The starting design is a nanobody (VHH) modelled against a DUF222 domain-containing protein from Hyphomicrobiales.

Target sequence: MSGTPTGIKLTIAGPDSETSHRAHLALADELAEMADRDGRVSAEHRERARLNCLARHVLRWDIIEDGRPVPFSHANVLRLLKVQWVQQQIDAFAADRSAHRVA

Starting design: QVQLQESGGGLVQAGGSLRLSCAASGSTSSINAMGWYRQAPGKEREFVAAINTGGSTLYRDSVKGRFTISRDNAKNTVYLQMNSLKPEDTAVYYCAAASRSRGILDFYWGQGTQVTVSS

Computed backbone of the complex, before any changes:
């Protein structure tokens, strides 16, 4: 994997948004679907569902890698979330009501 | 735009210390967090440390206790004090910044500075 993006701009849904509400409903559905017959969900599946939920908070992006735009997609958002600090900043921002208030 | 410039890398023997600096310039008023990543040859980039404007810090477990991140808010500069260096710390160290505005999160990266720890 070669390129380092020169900048990453993300539009993030806030905690009171319809997007966040739907993302959390999807999380509940995914956990229910992933459960085995005993009602257990593996740690790996729980983490995947959590990351899917977080990824749904990213509404759009503007990312250039090696001089070319990176397509906005759920899969590419999940790839970005593998970068731990980026994941933590997105998670904190998605929970920050003050950053999403309408003036 | 925000530009980041790292400095302070070099060659040091195991057990030694280095201090990295990263200066931010440009539209710096909305920067709310800065940090460091590193990448060794043939490996994926990994998080090292971060600090927000309020002074809260976060460290990768393998560097906790050896590395200290600090920030001079007036200069928009972060420092990484690296003590008790090990050969496994050898990497290019990249400065990163997160900037927040209404609904928008921007990340910026520097060019990197080489740190080489010989045994």
């Amino acid at each position: 994997m070669s390129g380092t993006p020169t900048g990453i701009k993300l539009t993030i849904a806030g905690p009171d948004s319809e997007t966040s509400h739907r993302a959390h409903l999807a999380l509940a559905d995914e956990l229910a679907e992933m459960a085995d017959r005993d009602g257990r969900v593996s740690a790996e599946h729980r983490e995947r569902a959590r990351l899917n939920c977080l990824a749904r908070h990213v509404l759009r992006w503007d990312i250039i890698e090696d001089g070319r735009p990176v397509p906005f997609s759920h899969a590419n958002v999940l790839r970005l979330l593998k970068v731990q600090w980026v994941q933590q900043q997105i998670d904190a921002f998605a929970a920050d009501r003050s950053a999403h208030r309408v003036a | 735009q925000v530009q980041l410039q790292e400095s302070g890398g070099g060659l040091v023997q195991a057990g030694g210390s280095l201090r990295l600096s990263c200066a931010a310039s440009g539209s710096t008023s909305s920067i709310n967090a800065m940090g460091w990543y590193r990448q060794a040859p043939g490996k994926e980039r990994e998080f090292v440390a971060a600090i927000n404007t309020g002074g809260s810090t976060l460290y990768r477990d393998s560097v906790k206790g050896r590395f200290t991140i600090s920030r001079d808010n007036a200069k928009n500069t972060v420092y990484l004090q690296m003590n008790s260096l090990k050969p496994e710390d050898t990497a290019v160290y990249y400065c990163a910044a997160a900037s927040r505005s209404r609904g928008i999160l921007d990340f910026y990266w520097g060019q990197g500075t080489q740190v080489t720890v010989s045994s």

Residues are numbered sequentially along each chain, not by an antibody scheme. The binder's CDR3 loop runs alongside a target strand, making backbone hydrogen bonds to Ile8, Leu10 and Ile12. Its side chains reach a neighbouring target helix, whose Trp85 also rests against the binder's framework and CDR2. All structures and binding effects here are computed predictions, not measurements. Each variant is compared with the parent sequence, the best design up to that point.

Q: Binder Ala50 touches target Trp85, while binder Leu105 pairs with the backbone of target Leu10 and lies against Leu10, Gln89, Ile90 and Phe93. Tighter or looser binding after A50L and L105P?

A: Looser, by prediction, and no reliable pose emerges. Proline lacks the amide hydrogen used in strand pairing, a plausible cause, though the larger residue at 50 may also crowd the tryptophan.

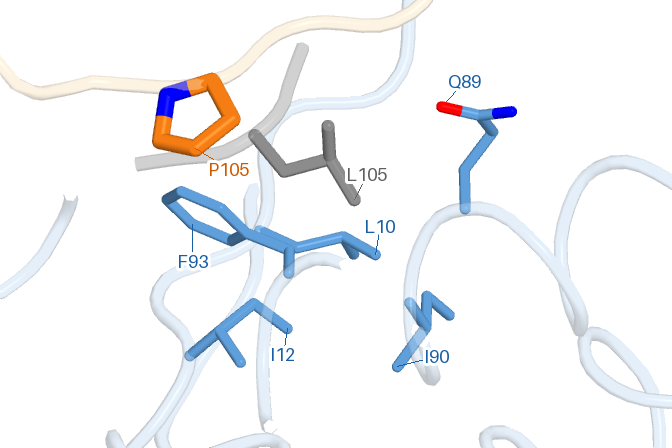
L105P overlaid on the parent's pose, with the old side chain gray, the new one orange, and target Leu10, Gln89, Ile90 and Phe93 blue. These views use one predicted model apiece and draw its polar contacts as dashes; some don't hold up in repeat predictions, and the text doesn't count them.

Q: Binder Ala97 grazes target Trp85. Binder Phe107 pairs with the backbone of target Ile8 and contacts Ile8, Leu10, Trp85, Val86 and Gln89. Are A97V and F107Y likely to harm binding?

A: Yes, likely harmful. The binder cannot be placed with confidence. Tyrosine's hydroxyl may be costly to bury among mostly nonpolar neighbours, but the valine could share the blame.

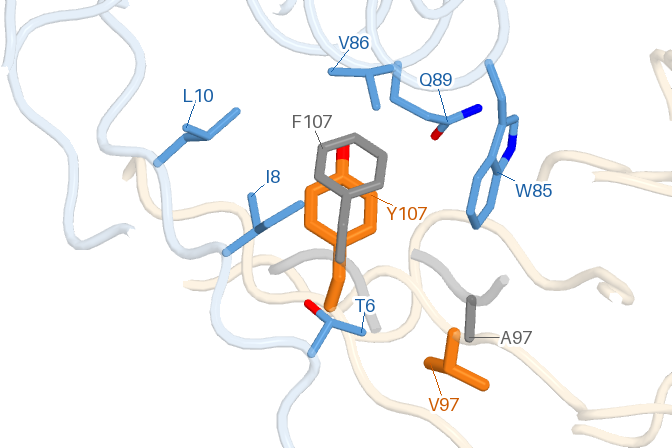
F107Y and A97V near target Ile8, Leu10, Trp85 and Val86.

Q: Binder Ile104 and Asp106 both lean on target Lys9, flanking the strand-paired Leu105 of CDR3. Any binding benefit from I104V, L105V and D106P?

A: None. The set is a predicted liability, with no dependable pose. Proline may distort the paired backbone, and valine at 105 may be too short to reach the helix.

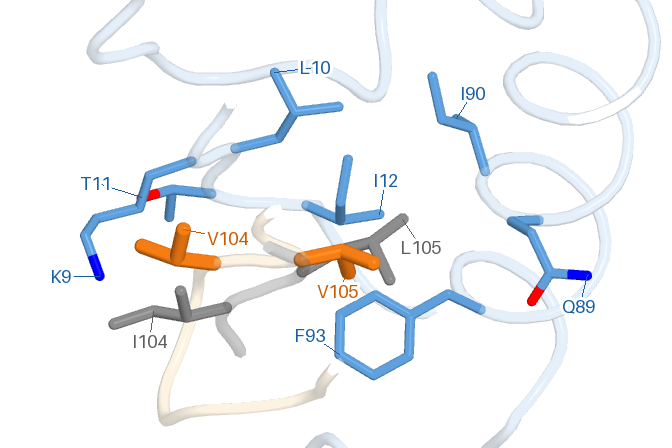
L105V and I104V overlaid on the parent's pose, near target Lys9, Leu10 and Phe93.

Q: Binder Gly103 makes backbone hydrogen bonds with target Ile12 and Ala99. Tighter or looser binding after G103N?

A: Neither, really, in the prediction, so the parent sequence stays. Asparagine keeps the bond to target Ile12 and loses the other, which suggests that glycine is not essential here.

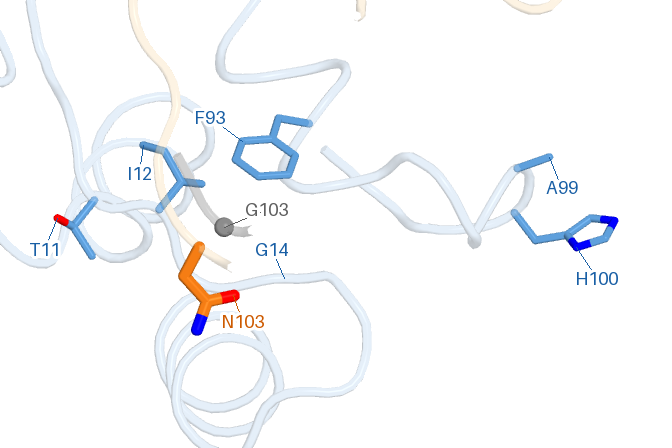
G103N beside target Thr11, Ile12 and Ala99.

Q: Binder Ile31 has no steady contact. Binder Arg100 lies on target Phe93 and forms a salt bridge with Asp96, while binder Leu105 spans strand and helix. Are I31L, R100N and L105N likely to harm binding?

A: Yes, harm is predicted, and the binding mode becomes uncertain. Losing the charge pair and putting a polar amide into a hydrophobic site could both contribute.

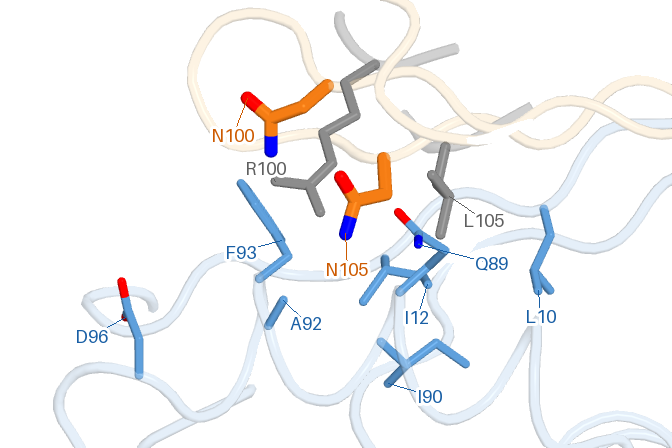
L105N and R100N with target Leu10, Ile90, Phe93 and Asp96.

Q: Binder Leu105 and Phe107 together cover target residues including Ile8, Leu10, Trp85 and Ile90. Any binding benefit from L105S and F107G?

A: None. They are modelled as a liability, and no convincing complex forms. Serine and glycine probably leave too little side chain to fill the space between strand and helix.

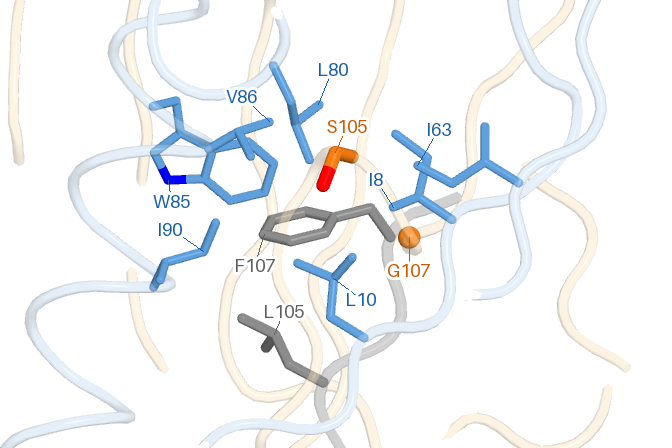
L105S and F107G overlaid on the parent's pose, near target Ile8, Leu10, Trp85 and Ile90.

Q: Binder Ile104 rests against target Lys9. Tighter or looser binding after I104G?

A: Neither, really: predicted binding is about level, and the substitution is not kept. Glycine only brushes target Leu10 and Phe93, while binder Leu105 gains contact with target Ile12. The side chain at 104 appears dispensable.

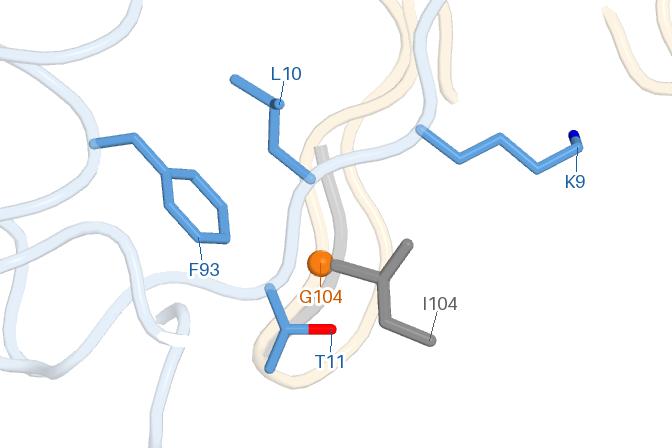
I104G beside target Lys9, Leu10, Thr11 and Phe93.

Q: Is I104L, which replaces that same neighbour of target Lys9 with its isomer, likely to harm binding?

A: No, likely neutral, and the parent sequence is unchanged. Leucine settles against target Thr11 instead. Side chains alternate sides along a strand, so 104 probably faces away from the hydrophobic site, which would explain its tolerance.

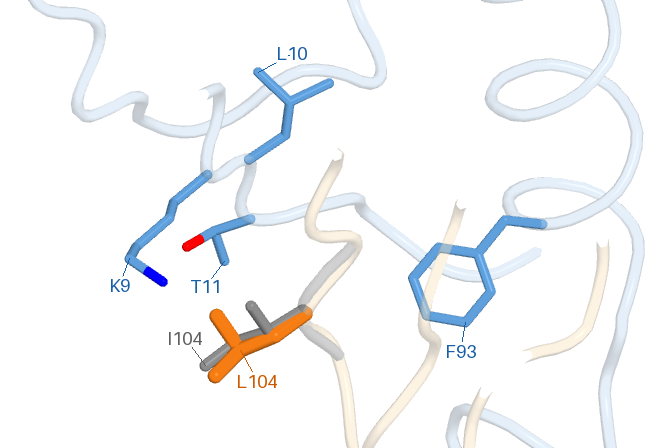
I104L beside target Lys9, Leu10, Thr11 and Phe93.

Q: Binder Ala98 touches target Trp85 and Gln89, binder Arg100 meets target Phe93 and Asp96, and binder Gly103 bonds to target Ile12 and Ala99. Any binding benefit from A98W, R100V and G103Y?

A: None. The combination is a computed liability and lacks a trustworthy pose. Two bulky rings may be hard to fit, and valine cannot form the salt bridge.

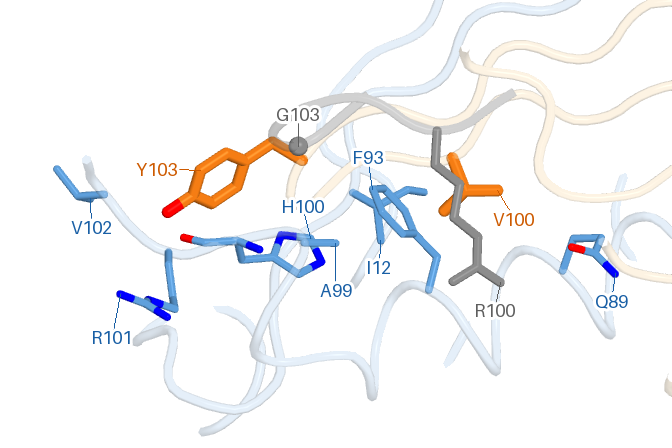
G103Y and R100V overlaid on the parent's pose, near target Ile12, Phe93 and Ala99.

Q: Binder Ala98 sits against target Trp85 and Gln89, and binder Ile104 against target Lys9. Tighter or looser binding after A98F and I104T?

A: Much tighter, by prediction, and this variant becomes the parent sequence. Phe98 contacts target Trp85, Gln89 and now Val86, while Thr104 stays on target Lys9. Binder Leu58 gains target Trp85, binder Leu105 gains target Ile12, and binder Trp109 adds a backbone bond to target Thr6. Meanwhile, binder Phe107 gives up target Val86 and Gln89, and binder Asp106 stops packing against target Lys9.

The new ring plausibly fills space along the helix that alanine leaves empty. The tolerance of position 104 fits that reading, although neither substitution is tested alone.

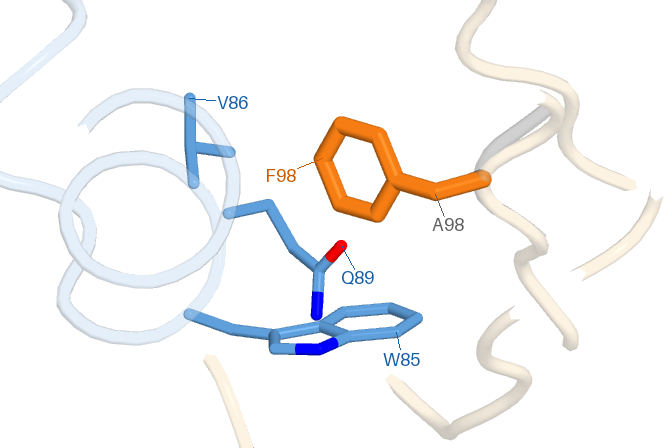
A98F with target Trp85, Val86 and Gln89.

Q: Binder Ala50, Phe98 and Phe107 all touch target Trp85, with the two rings also covering target Val86, Gln89 and Ile8. Are A50P, F98H and F107L likely to harm binding?

A: Yes, likely very harmful, with no reliable placement. A more polar ring at 98 and a smaller residue at 107 may weaken the packing, while proline may disturb the binder's own strand.

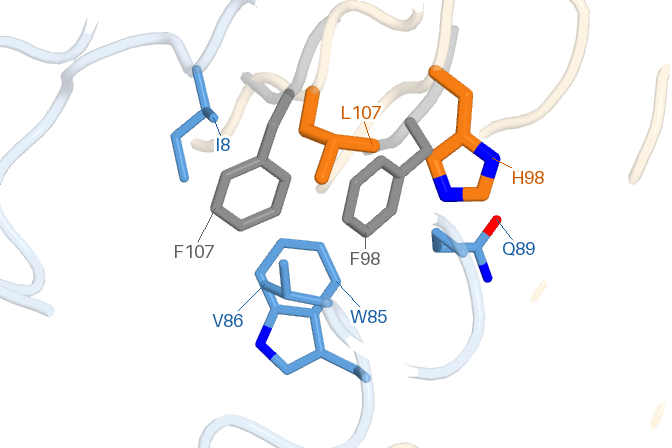
F107L and F98H with target Ile8, Trp85, Val86 and Gln89.

Q: Binder Arg100 engages target Phe93 and Asp96, and binder Leu105 now nestles among target Ile12, Gln89, Ile90 and Phe93. Any binding benefit from R100N and L105I?

A: None. The pair is a large predicted liability, and the pose is unresolved. Isoleucine is still hydrophobic, so the cause may be its branching near the backbone, the loss of arginine's contacts, or both.

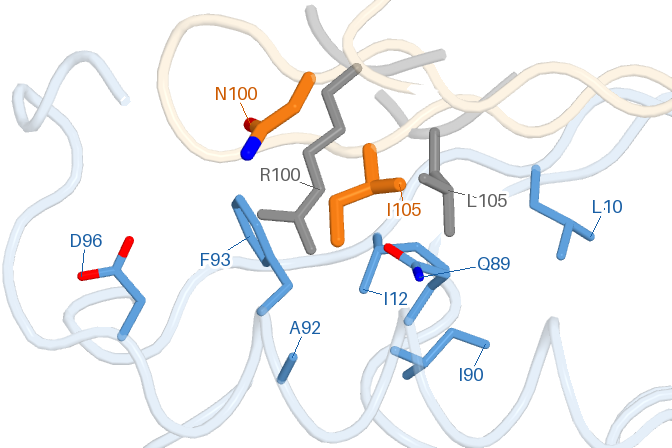
L105I and R100N with target Ile12, Ile90, Phe93 and Asp96.

Q: Binder Gly35 skims target Trp85, binder Arg102 bonds to the backbone of target Arg101, and binder Phe107 lies against target Ile8 and Trp85. Tighter or looser binding after G35R, R102L and F107Y?

A: Far looser in the prediction, with no clear docking arrangement. Arginine at 35 may crowd the tryptophan, and leucine cannot offer a side-chain hydrogen bond. F107Y again appears in a losing variant, though again with company.

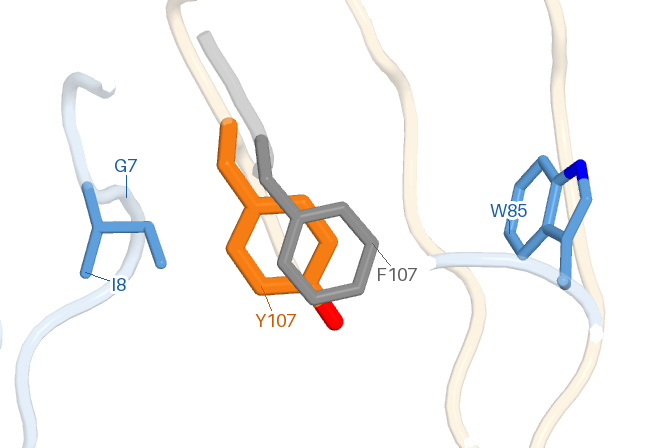
F107Y overlaid on the parent's pose, near target Gly7, Ile8 and Trp85.

Q: Binder Arg100 and Asp106 form salt bridges with target Asp96 and Lys9, respectively, and binder Tyr108 lightly touches target Thr6 and Gly7. Are R100Y, D106L and Y108R likely to harm binding?

A: Yes, severe harm is expected, and the complex cannot be modelled confidently. Removing both charge pairs is a reasonable explanation, though their separate worth is unknown.

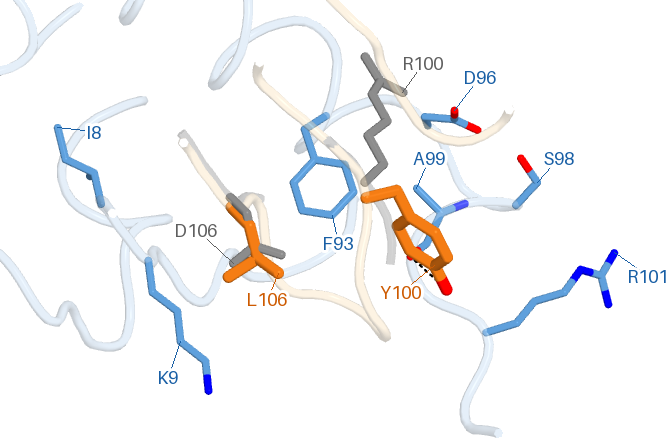
R100Y and D106L with target Lys9, Phe93 and Asp96.

Q: Binder Ala33, in CDR1, rests on target Trp85. Any binding benefit from A33S?

A: Yes, a predicted benefit, and Ser33 joins the parent sequence. Serine keeps the packing and adds a hydrogen bond to target Trp85. Its small hydroxyl seems to supply a polar partner without crowding the site, and here the gain belongs to a single substitution.

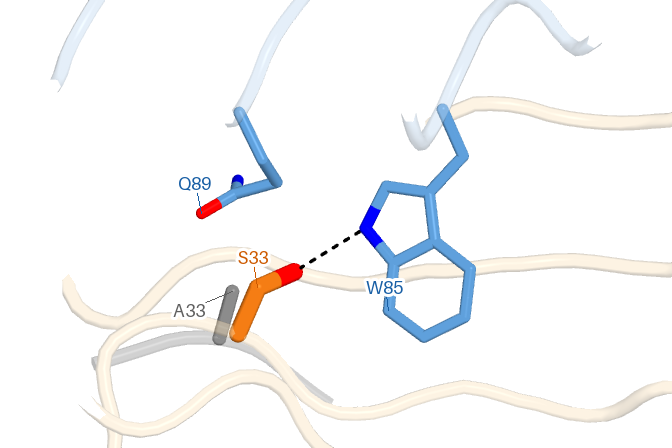
A33S with target Trp85 and Gln89.

Q: Binder Leu58, in CDR2, contacts target Gln84 and Trp85, while binder Gly54 and Ser99 make no lasting contact. Tighter or looser binding after G54D, L58I and S99A?

A: Tighter, as modelled, and all three are carried forward. Ile58 keeps both contacts and adds target Gln88. Binder Asn52 gains a hydrogen bond to that glutamine, and binder Phe47 reaches target Val83. A closer fit along the helix may be responsible, but binder Asp54 and Ala99, still without steady contacts, could help indirectly.

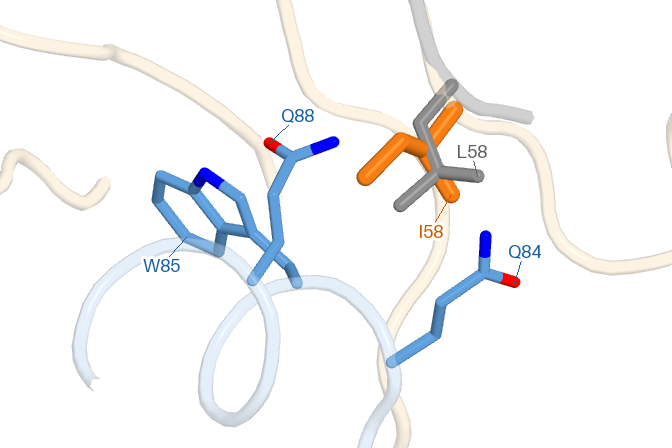
L58I with target Gln84, Trp85 and Gln88.

Q: Binder Phe107 pairs with the backbone of target Ile8 and sets its ring against Ile8 and Trp85. Is F107A likely to harm binding?

A: Yes, likely harmful. Alanine retains both interactions with target Ile8 but no longer reaches Trp85, and binder Tyr108 loses its packing against target Gly7. The ring evidently contributes something that backbone pairing cannot replace.

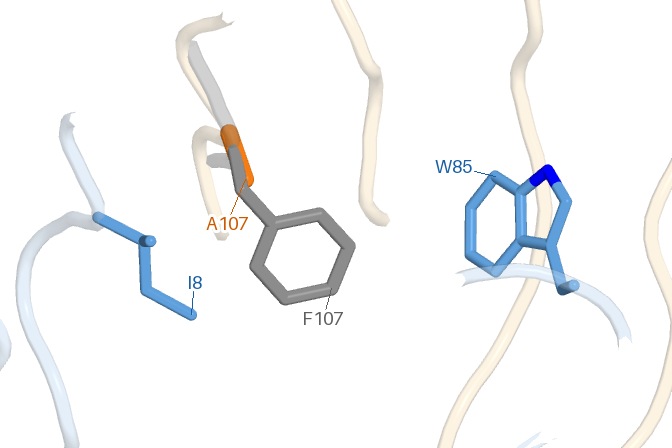
F107A with target Ile8 and Trp85.

Q: Binder Asn52 hydrogen-bonds to target Gln88 and Gln89, binder Ser101 grazes target Phe93 and Ala99, and binder Leu105 sits between strand and helix. Any binding benefit from N52D, S101W and L105F?

A: None. They are a major predicted liability, leaving no credible pose. The larger rings may overfill the space around target Phe93, and aspartate replaces a hydrogen-bond donor with a negative charge.

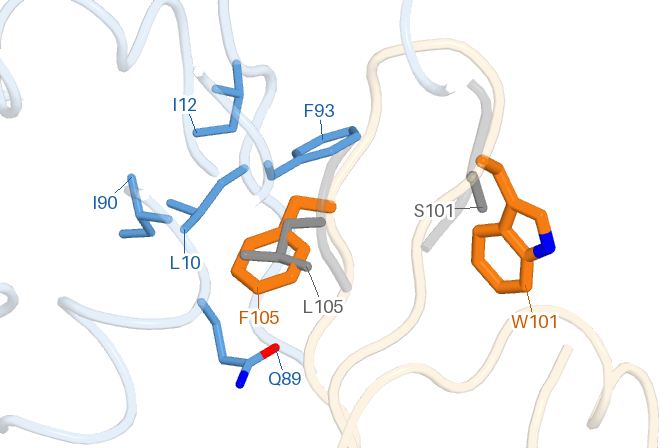
L105F and S101W with target Leu10, Ile12, Ile90 and Phe93.

Q: Binder Phe98 covers target Trp85, Val86 and Gln89, and binder Tyr108 lies over target Thr6 and Gly7. Tighter or looser binding after F98N and Y108L?

A: Far looser, by prediction. Asn98 keeps target Trp85 and Gln89 but loses Val86, and Leu108 scarcely reaches target Thr6 and Gly7. Binder Tyr37, Asp106 and Phe107 pick up packing with target Val83, Lys9 and Val86, respectively, apparently too little to make up for the two missing rings.

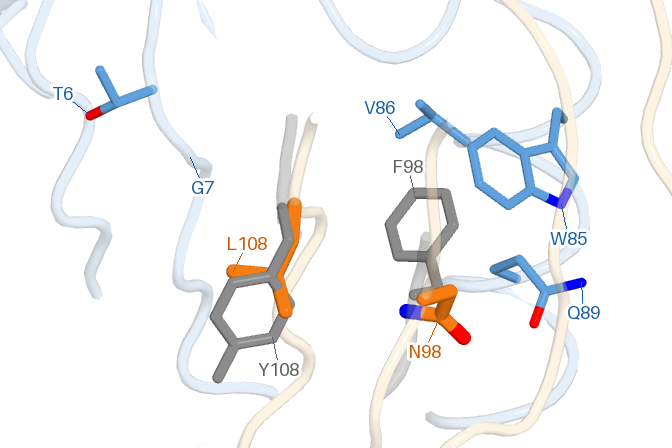
F98N and Y108L with target Thr6, Gly7, Trp85, Val86 and Gln89.

The best design overall carries A33S, G54D, L58I, A98F, S99A and I104T. It is predicted to bind far better than the starting design, with moderate confidence in the modelled interface.

Final design: QVQLQESGGGLVQAGGSLRLSCAASGSTSSINSMGWYRQAPGKEREFVAAINTDGSTIYRDSVKGRFTISRDNAKNTVYLQMNSLKPEDTAVYYCAAFARSRGTLDFYWGQGTQVTVSS

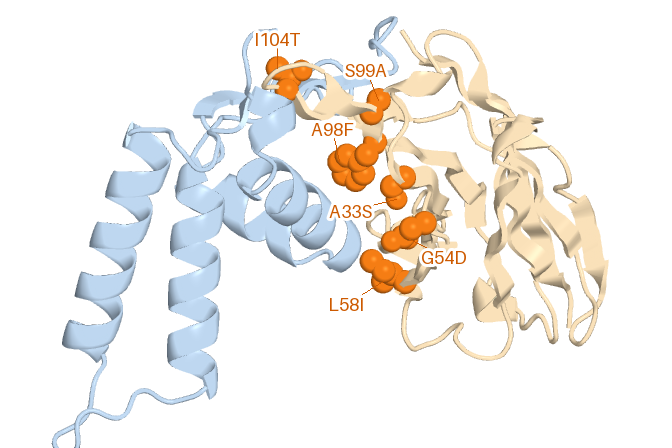
The final complex, with the target pale blue, the binder pale orange and side chains that differ from the start as orange spheres.

The predictions favor a binder that pairs with the target's strand while enclosing Trp85 on its helix. The pairing runs through the backbone of binder positions 103, 105, 107 and 109. Around the tryptophan, the favored binder residues are phenylalanine at 98 and 107, a small hydrogen-bonding serine at 33 and isoleucine at 58, supported by Tyr37, Phe47, Ala50 and Ala96. Single substitutions back the choices at 33 and 107, while those at 98 and 58 are inferred from combined changes.

The predictions also favor keeping the binder's Leu105 between strand and helix, Asn52 beside the target's glutamines, Tyr108 over the start of the strand, and Arg100 and Asp106 opposite target Asp96 and Lys9. Binder position 104 tolerates varied side chains, and 103 accepts asparagine. The changes to avoid, judged mostly from variants with several substitutions, are proline in the paired segment, a different size, shape or polarity at 105, loss of the salt bridges, and smaller or more polar replacements for the rings at 98 and 107.